Engineer: The target is a PITH domain-containing protein from Hymenostomatida, possibly a single domain of a longer chain. The site is formed mostly by helices and loops, and the binder is a 65-residue minibinder.

Target sequence: MMSNMMGNQQQPNIQKNSQEFEDLEPYIDKSKIQCLNQDDKFPLDSALFDKSSNIYLKSECDQQLVIQLGFNAPVKIHHMNFRVPNIDDSAPEHIRLFVNQQNLDFDSCENFVCAQEFDLTNEDFKSSTLLRYVKFQSVNHLTVKNKAFVNILYIIINRFLFKVIEELNKLKFLKLDCLDKLYTKQI

Starting binder: SLMALADRPFDPEEKRYLRHLRDDFREQWQAQEAGIPDPPGVQAPDVTEAQLRELERFVAAVERQ

How do they meet?

Analyst: Every structure and outcome here is a computed prediction, with no experimental confirmation. The binder's second helix lies along target L130 to V134, the loop after it reaches target N100, V113 and K135, and its first and third helices rest against target C178 and L182. Each trial is compared with the best design so far, the parent sequence.

Engineer: The first trial combines R8→Q and A44→L in the binder's loops with E27→D in its second helix. What happens?

Analyst: It ranks far worse. In the parent sequence, E27 forms a salt bridge with target R132, A44 rests on target V134, and R8 grazes target L174. The variant cannot be placed reliably, so there are no new contacts to show which swap is responsible.

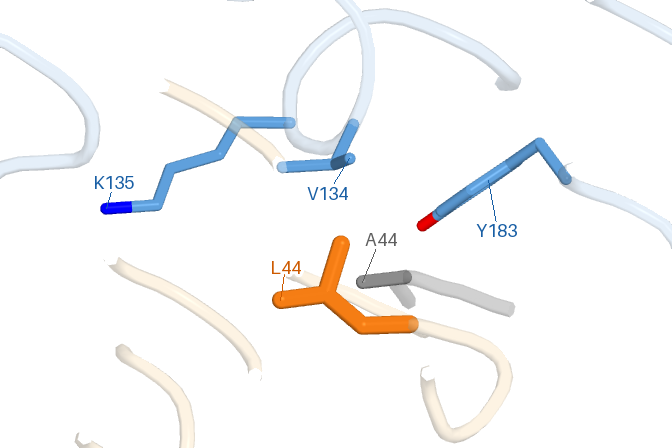
Binder A44→L with target V134, K135 and Y183, showing the old side chain in gray, the new one in orange and target residues in blue. Dashes in these pictures mark polar contacts in a single prediction; the description keeps to bonds found in a majority of the models.

Engineer: What about L2→T in the first helix, E27→N in the second and Q43→H in the long loop?

Analyst: The modelled interface deteriorates. The small, polar threonine gives up leucine's contacts with target C178 and L182. Asparagine still touches target R132 but has no charge for a salt bridge, and position 43 has no lasting partner either way. The binder shifts, bringing its E13 against target I14. Either loss could contribute.

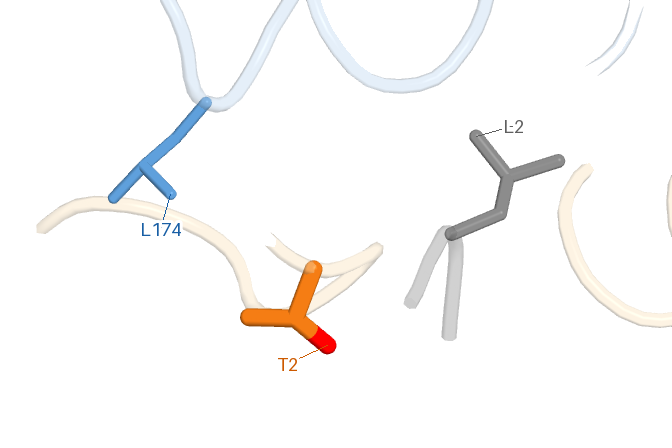
L2→T near target L174, with the old binder overlaid on the new pose.

Engineer: And F58→L alone, in the third helix?

Analyst: That is expected to enhance affinity, and it enters the parent sequence. Phenylalanine lies against target C178, whereas leucine has no consistent target contact, and the binder repositions. A smaller side chain may let it settle more comfortably, but the contacts alone do not explain the gain.

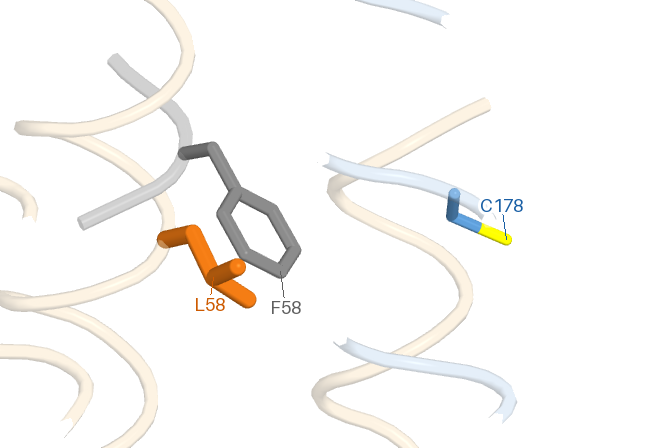
F58→L beside target C178.

Engineer: Next are D23→S and E27→Y, both in the second helix.

Analyst: The pair is predicted to destabilize the complex greatly. Serine gains a hydrogen bond to target R132 that D23 lacks, but tyrosine only leans on that arginine, where glutamate pairs with its charge. As the binder moves, V42 reaches target A115, while D24 and F25 lose their packing against target Y133. Removing both acids near an arginine is a plausible cause, though their effects cannot be separated.

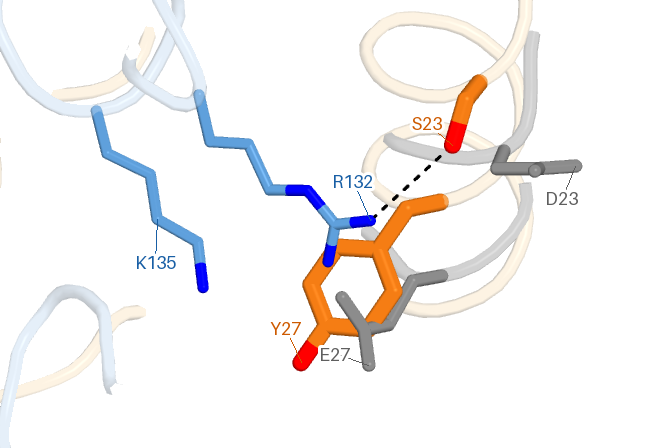
E27→Y and D23→S with target R132 and K135.

Engineer: How does L55→M fare in the third helix?

Analyst: The predicted effect is strongly negative. Leucine sits against target L179 in the parent sequence, and methionine keeps no stable contact. In the shifted pose, binder L21, D24 and F25 all lose packing against target Y133, although V42 and P45 pick up target A115 and V134. Branched leucine may brace the helices in a way that flexible methionine cannot.

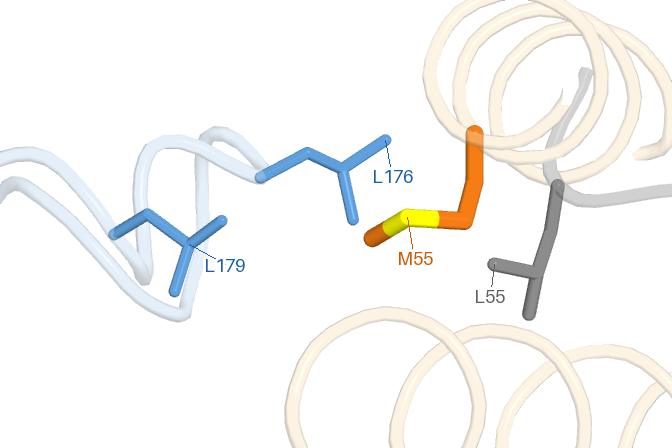
L55→M with target L176 and L179.

Engineer: What does Q43→L do in the long loop?

Analyst: The ranking is essentially unchanged, so the swap is not kept. Glutamine skims target N100 and S138. Leucine rests more fully on S138, and binder V42 gains target V99, but this extra packing brings no evident benefit.

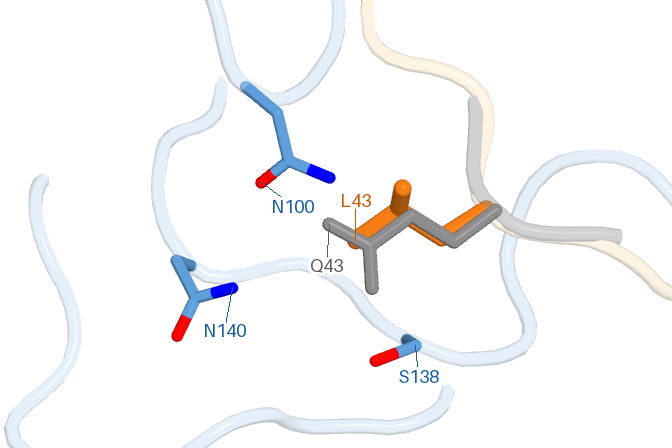
Q43→L with target N100, S138 and N140.

Engineer: In the same loop, what about P39→A with V42→T?

Analyst: The modelled interface improves, and both swaps carry forward. Alanine keeps proline's contacts with target V113 and A115 but drops C114 and K135. Threonine, like valine, lies against target K135. The gains appear in the second helix, where target R132 picks up a hydrogen bond to the D24 backbone, packing from E27 and a hydrogen bond with Q28. Perhaps the altered loop lets that helix seat better, but neither swap can be credited alone.

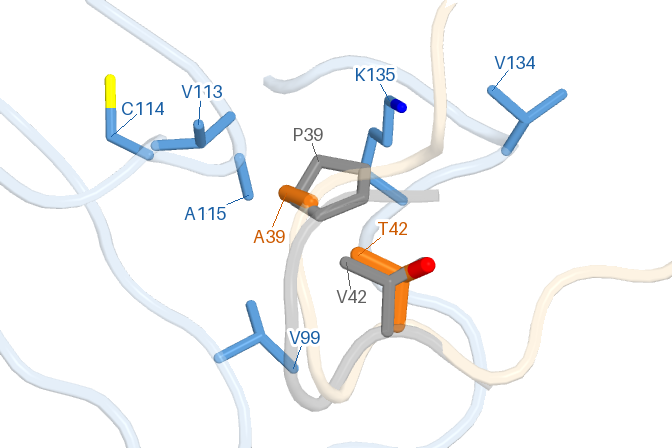
P39→A and V42→T with target V113, C114, A115 and K135.

Engineer: Now take L2→Y in the first helix, with D24→S and E27→D in the second.

Analyst: Together they are expected to reduce affinity sharply. Leucine's packing against target C178, L179 and L182 gives way to tyrosine's glancing contact with target Y183. Serine preserves the hydrogen bonds from position 24 to the backbone of target Y133 and V134, but loses the salt bridge to target R132, while D27 retains its own. The binder shifts, gaining contacts through R16 and H20 and losing others through F25, Q28 and P45. Lost charge and lost hydrophobic packing could both matter.

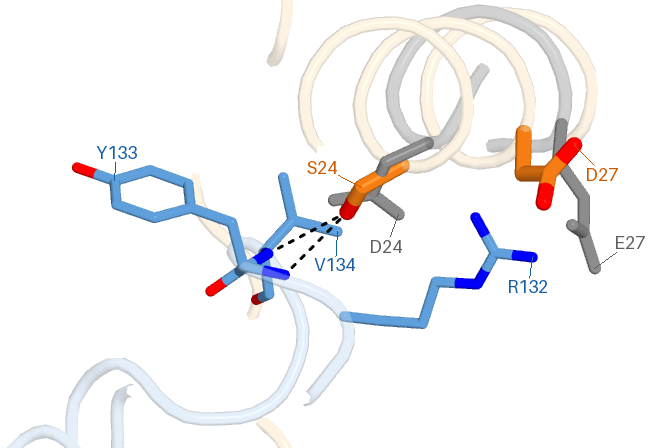
D24→S and E27→D with target R132, Y133 and V134.

Engineer: What comes of L5→F in the first helix, D24→Q in the second and D46→R in the long loop?

Analyst: That trial ranks far worse and yields no trustworthy pose. In the parent sequence, L5 touches target K175, D46 brushes target Y183 and Q186, and D24 engages target R132 through V134. Glutamine is longer than aspartate and neutral, so it may disrupt that network, but the other swaps could share the blame.

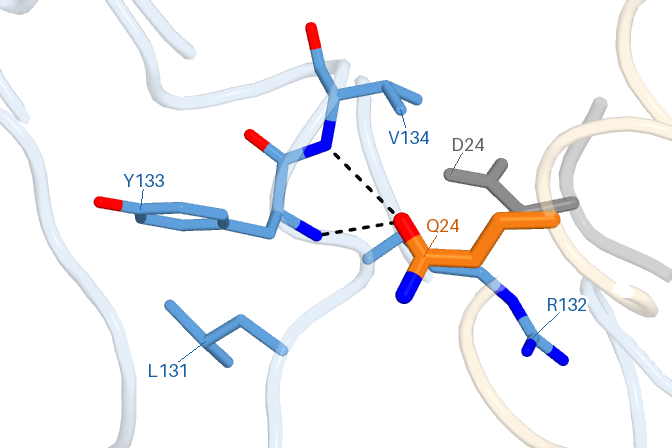
D24→Q with target L131, R132, Y133 and V134.

Engineer: And G41→S by itself, in the long loop?

Analyst: The predicted effect is negative. Glycine's backbone hydrogen bond to target N100 becomes simple packing, and neighbouring binder T42 loses target K135. Glycine allows backbone angles that other residues disfavor, which this turn may need to present its hydrogen bond.

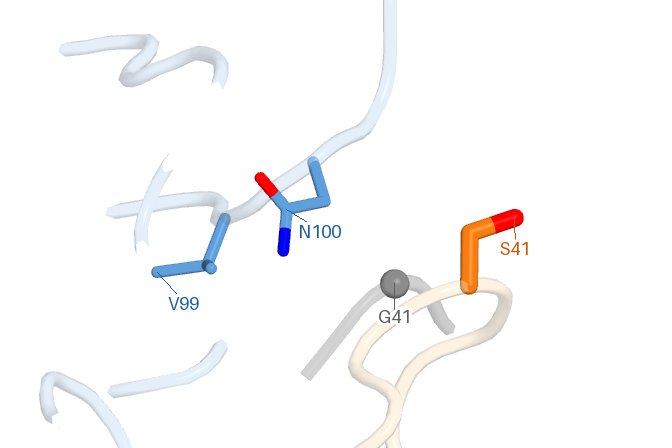
G41→S with target V99 and N100.

Engineer: How about E14→L and D24→T, along the second helix?

Analyst: The modelled interface deteriorates severely, leaving the binder's placement uncertain. The swaps remove the charges that pair E14 with target K175 and D24 with target R132. Threonine's hydroxyl is probably a poor substitute for a carboxylate here, though this trial does not isolate it.

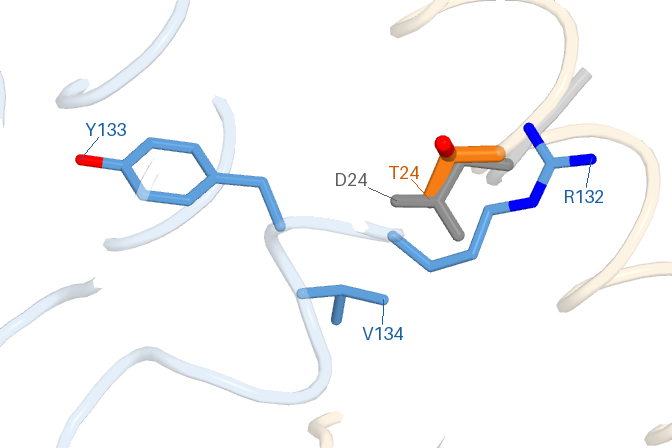
D24→T with target R132, Y133 and V134.

Engineer: What if L2→M in the first helix accompanies D24→W in the second?

Analyst: That is predicted to destabilize the complex substantially. Methionine retains target C178 and L182 but not L179. Tryptophan makes none of aspartate's polar contacts and finds no regular partner, and the binder adopts a different pose. The large ring probably cannot fit where aspartate meets the target backbone.

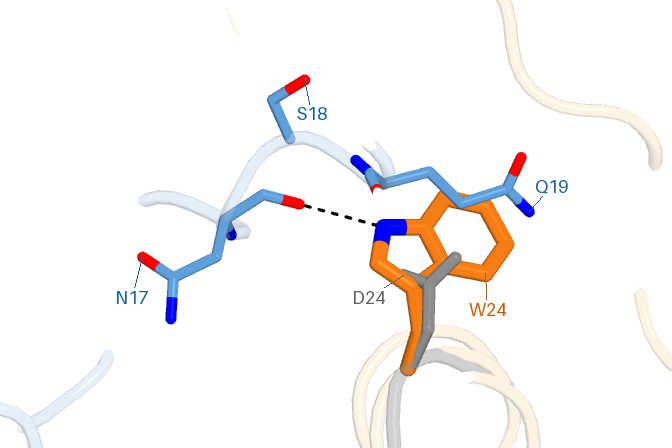
D24→W near target N17, S18 and Q19, with the old binder overlaid on the new pose.

Engineer: What does Q43→E do in the long loop?

Analyst: The predicted effect is neutral, and the parent sequence stands. Neither side chain holds a target contact, which fits the lack of response to added charge. Elsewhere, binder T42 gains target A115 while F25 loses target L179.

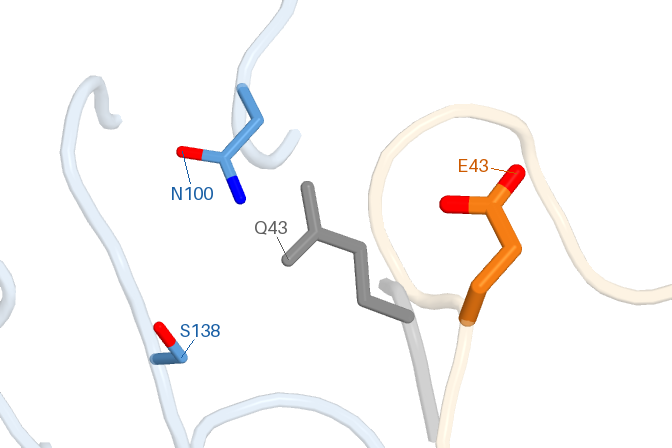
Q43→E with target N100 and S138.

Engineer: And D38→E, Q43→E and P45→I together in that loop?

Analyst: The combination is predicted to stabilize the complex, and all three join the parent sequence. E38 preserves the salt bridge to target K135, and E43 now hydrogen bonds to target S138. Position 45 leaves target Y183 and I187 to lie against Y133 and V134, forming a backbone-to-backbone hydrogen bond with V134. Unlike proline, isoleucine has a backbone NH to donate, which may explain that bond.

The binder also shifts, so L5, F10 and E14 release target K175, and L5 meets target F173. Since Q43→E alone is neutral, the gain seems to need at least one of its companions.

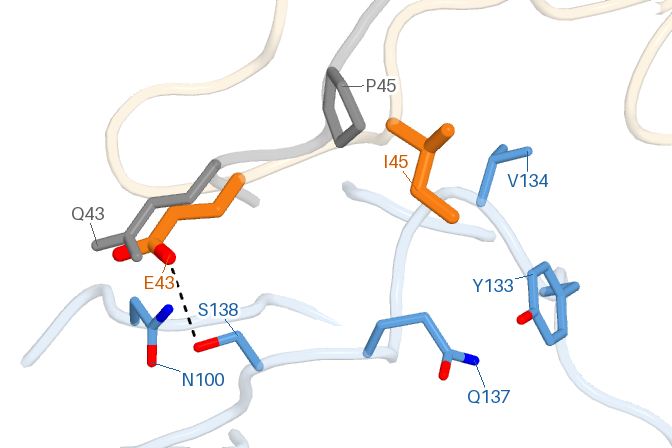
P45→I and Q43→E with target Y133, V134 and S138, the old binder overlaid on the new pose.

Engineer: Next come L5→I in the first helix, A44→L in the long loop and L58→V in the third helix.

Analyst: These are expected to reduce affinity. Position 5 trades packing against target F173 for faint contacts with target L171 and K175. L44, like alanine, only grazes the target, and V58 just reaches target L176 and C178. The shifted pose adds some packing, but it puts binder R8 near the similarly charged target K175 and breaks the backbone bond between I45 and target V134. Any of these changes might contribute.

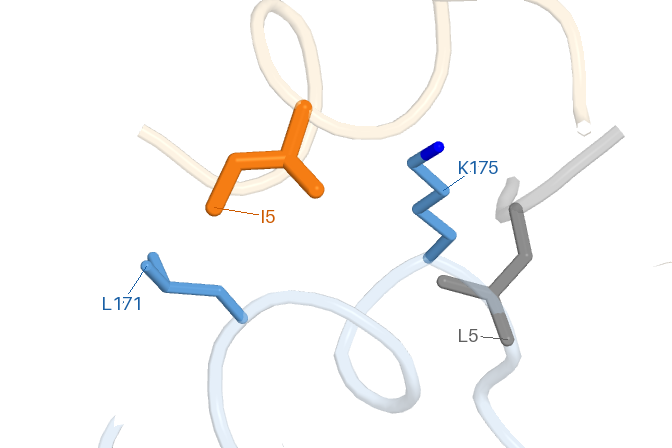
L5→I with target L171 and K175, the old binder overlaid on the new pose.

Engineer: What about L21→I in the second helix with P40→Y in the long loop?

Analyst: It ranks worse. Isoleucine keeps target Y133 and adds L179, while tyrosine keeps target Q101 and adds a hydrogen bond to it through its own backbone. The pose shifts, but these contacts do not account for the decline. Isoleucine's lower helix preference or the loss of proline's rigidity might.

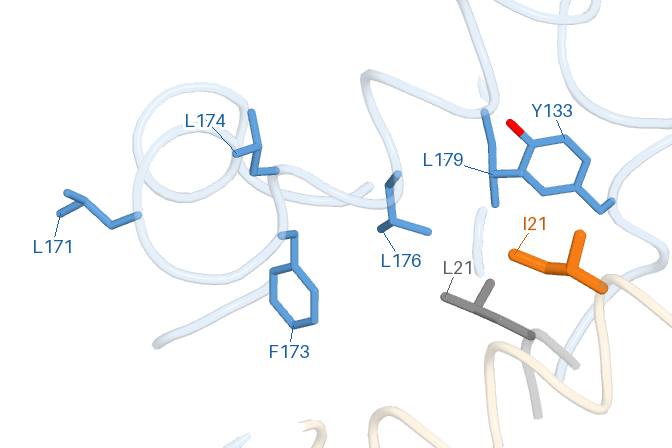
L21→I with target Y133, F173, L176 and L179.

Engineer: How do H20→Q in the second helix and P40→Q and T42→D in the long loop fare?

Analyst: The modelled interface deteriorates markedly. Q20 stays against target L130 but lacks histidine's hydrogen bond to the target L131 backbone. Q40 only brushes target Q101 and V113, and D42 loses target K135 despite their opposite charges. As the binder moves, I45 gains target Q137, but L5 leaves target F173 and D24 loses part of its network. The damage cannot be assigned to one swap.

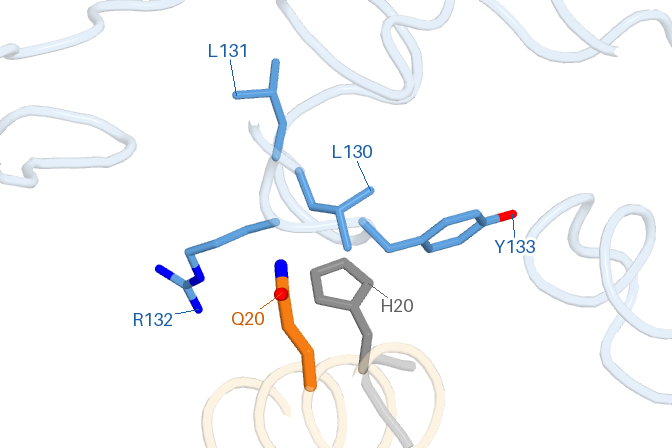
H20→Q with target L130, L131, R132 and Y133.

Engineer: And D24→W on its own, in the second helix?

Analyst: It is expected to reduce affinity greatly. The salt bridge to target R132 and the hydrogen bonds to the target Y133 and V134 backbone disappear. The binder sits differently, with tryptophan merely skimming target E20 and K175. This swap is damaging without L2→M, supporting the inference that the site favors a short, charged hydrogen bond acceptor.

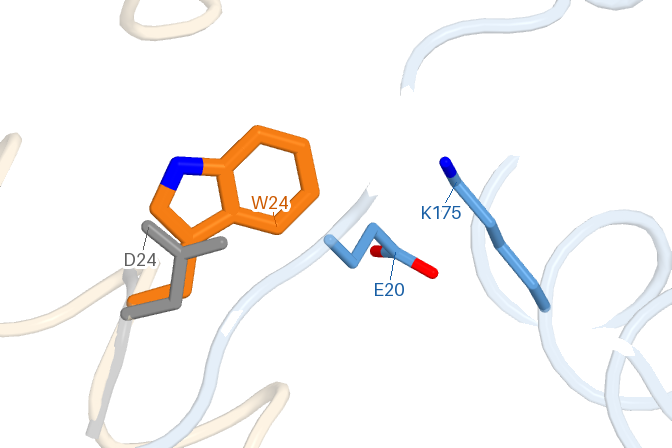
D24→W near target E20 and K175, with the old binder overlaid on the new pose.

Engineer: Which design is best overall?

Analyst: The one carrying D38→E, P39→A, V42→T, Q43→E, P45→I and F58→L. It ranks far better than the start, and its interface is predicted with confidence.

Final binder: SLMALADRPFDPEEKRYLRHLRDDFREQWQAQEAGIPEAPGTEAIDVTEAQLRELERLVAAVERQ

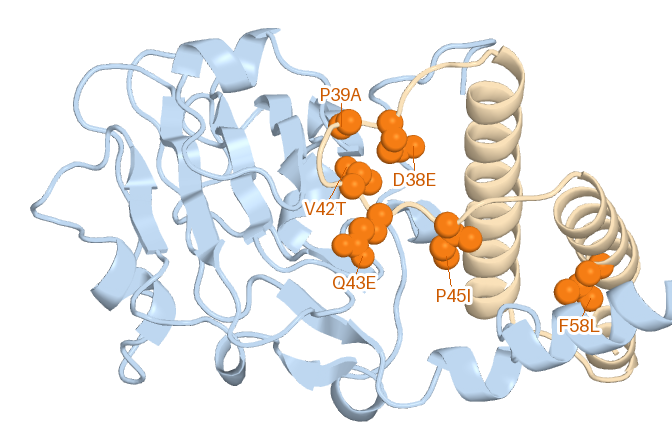
The whole final complex, with the target pale blue, the binder pale orange and side chains that differ from the start as orange spheres.

Engineer: So what does this target want from a binder?

Analyst: The predictions favor a helix anchored on target R132, Y133 and V134. Aspartate at binder position 24 pairs with the arginine and hydrogen bonds to the adjoining backbone, and every trial replacing it ranks far worse, though only tryptophan is tried alone. An acidic E27 and polar H20 and Q28 extend that network, while Y17, L21 and F25 supply hydrophobic packing.

In the binder's long loop, they favor an acid at 38 facing target K135, glycine at 41 beside target N100, and the combinations that bring in A39, T42 and I45, the last lying against target V134. Position 43 is tolerant. In the third helix, leucine is preferred over methionine at 55 and over phenylalanine at 58.

The predictions argue against removing the acids at 24 and 27, putting bulk at 24 or replacing the glycine at 41. They also caution against judging a swap by its own contacts, since a shift in pose can cost interactions far from the changed residue.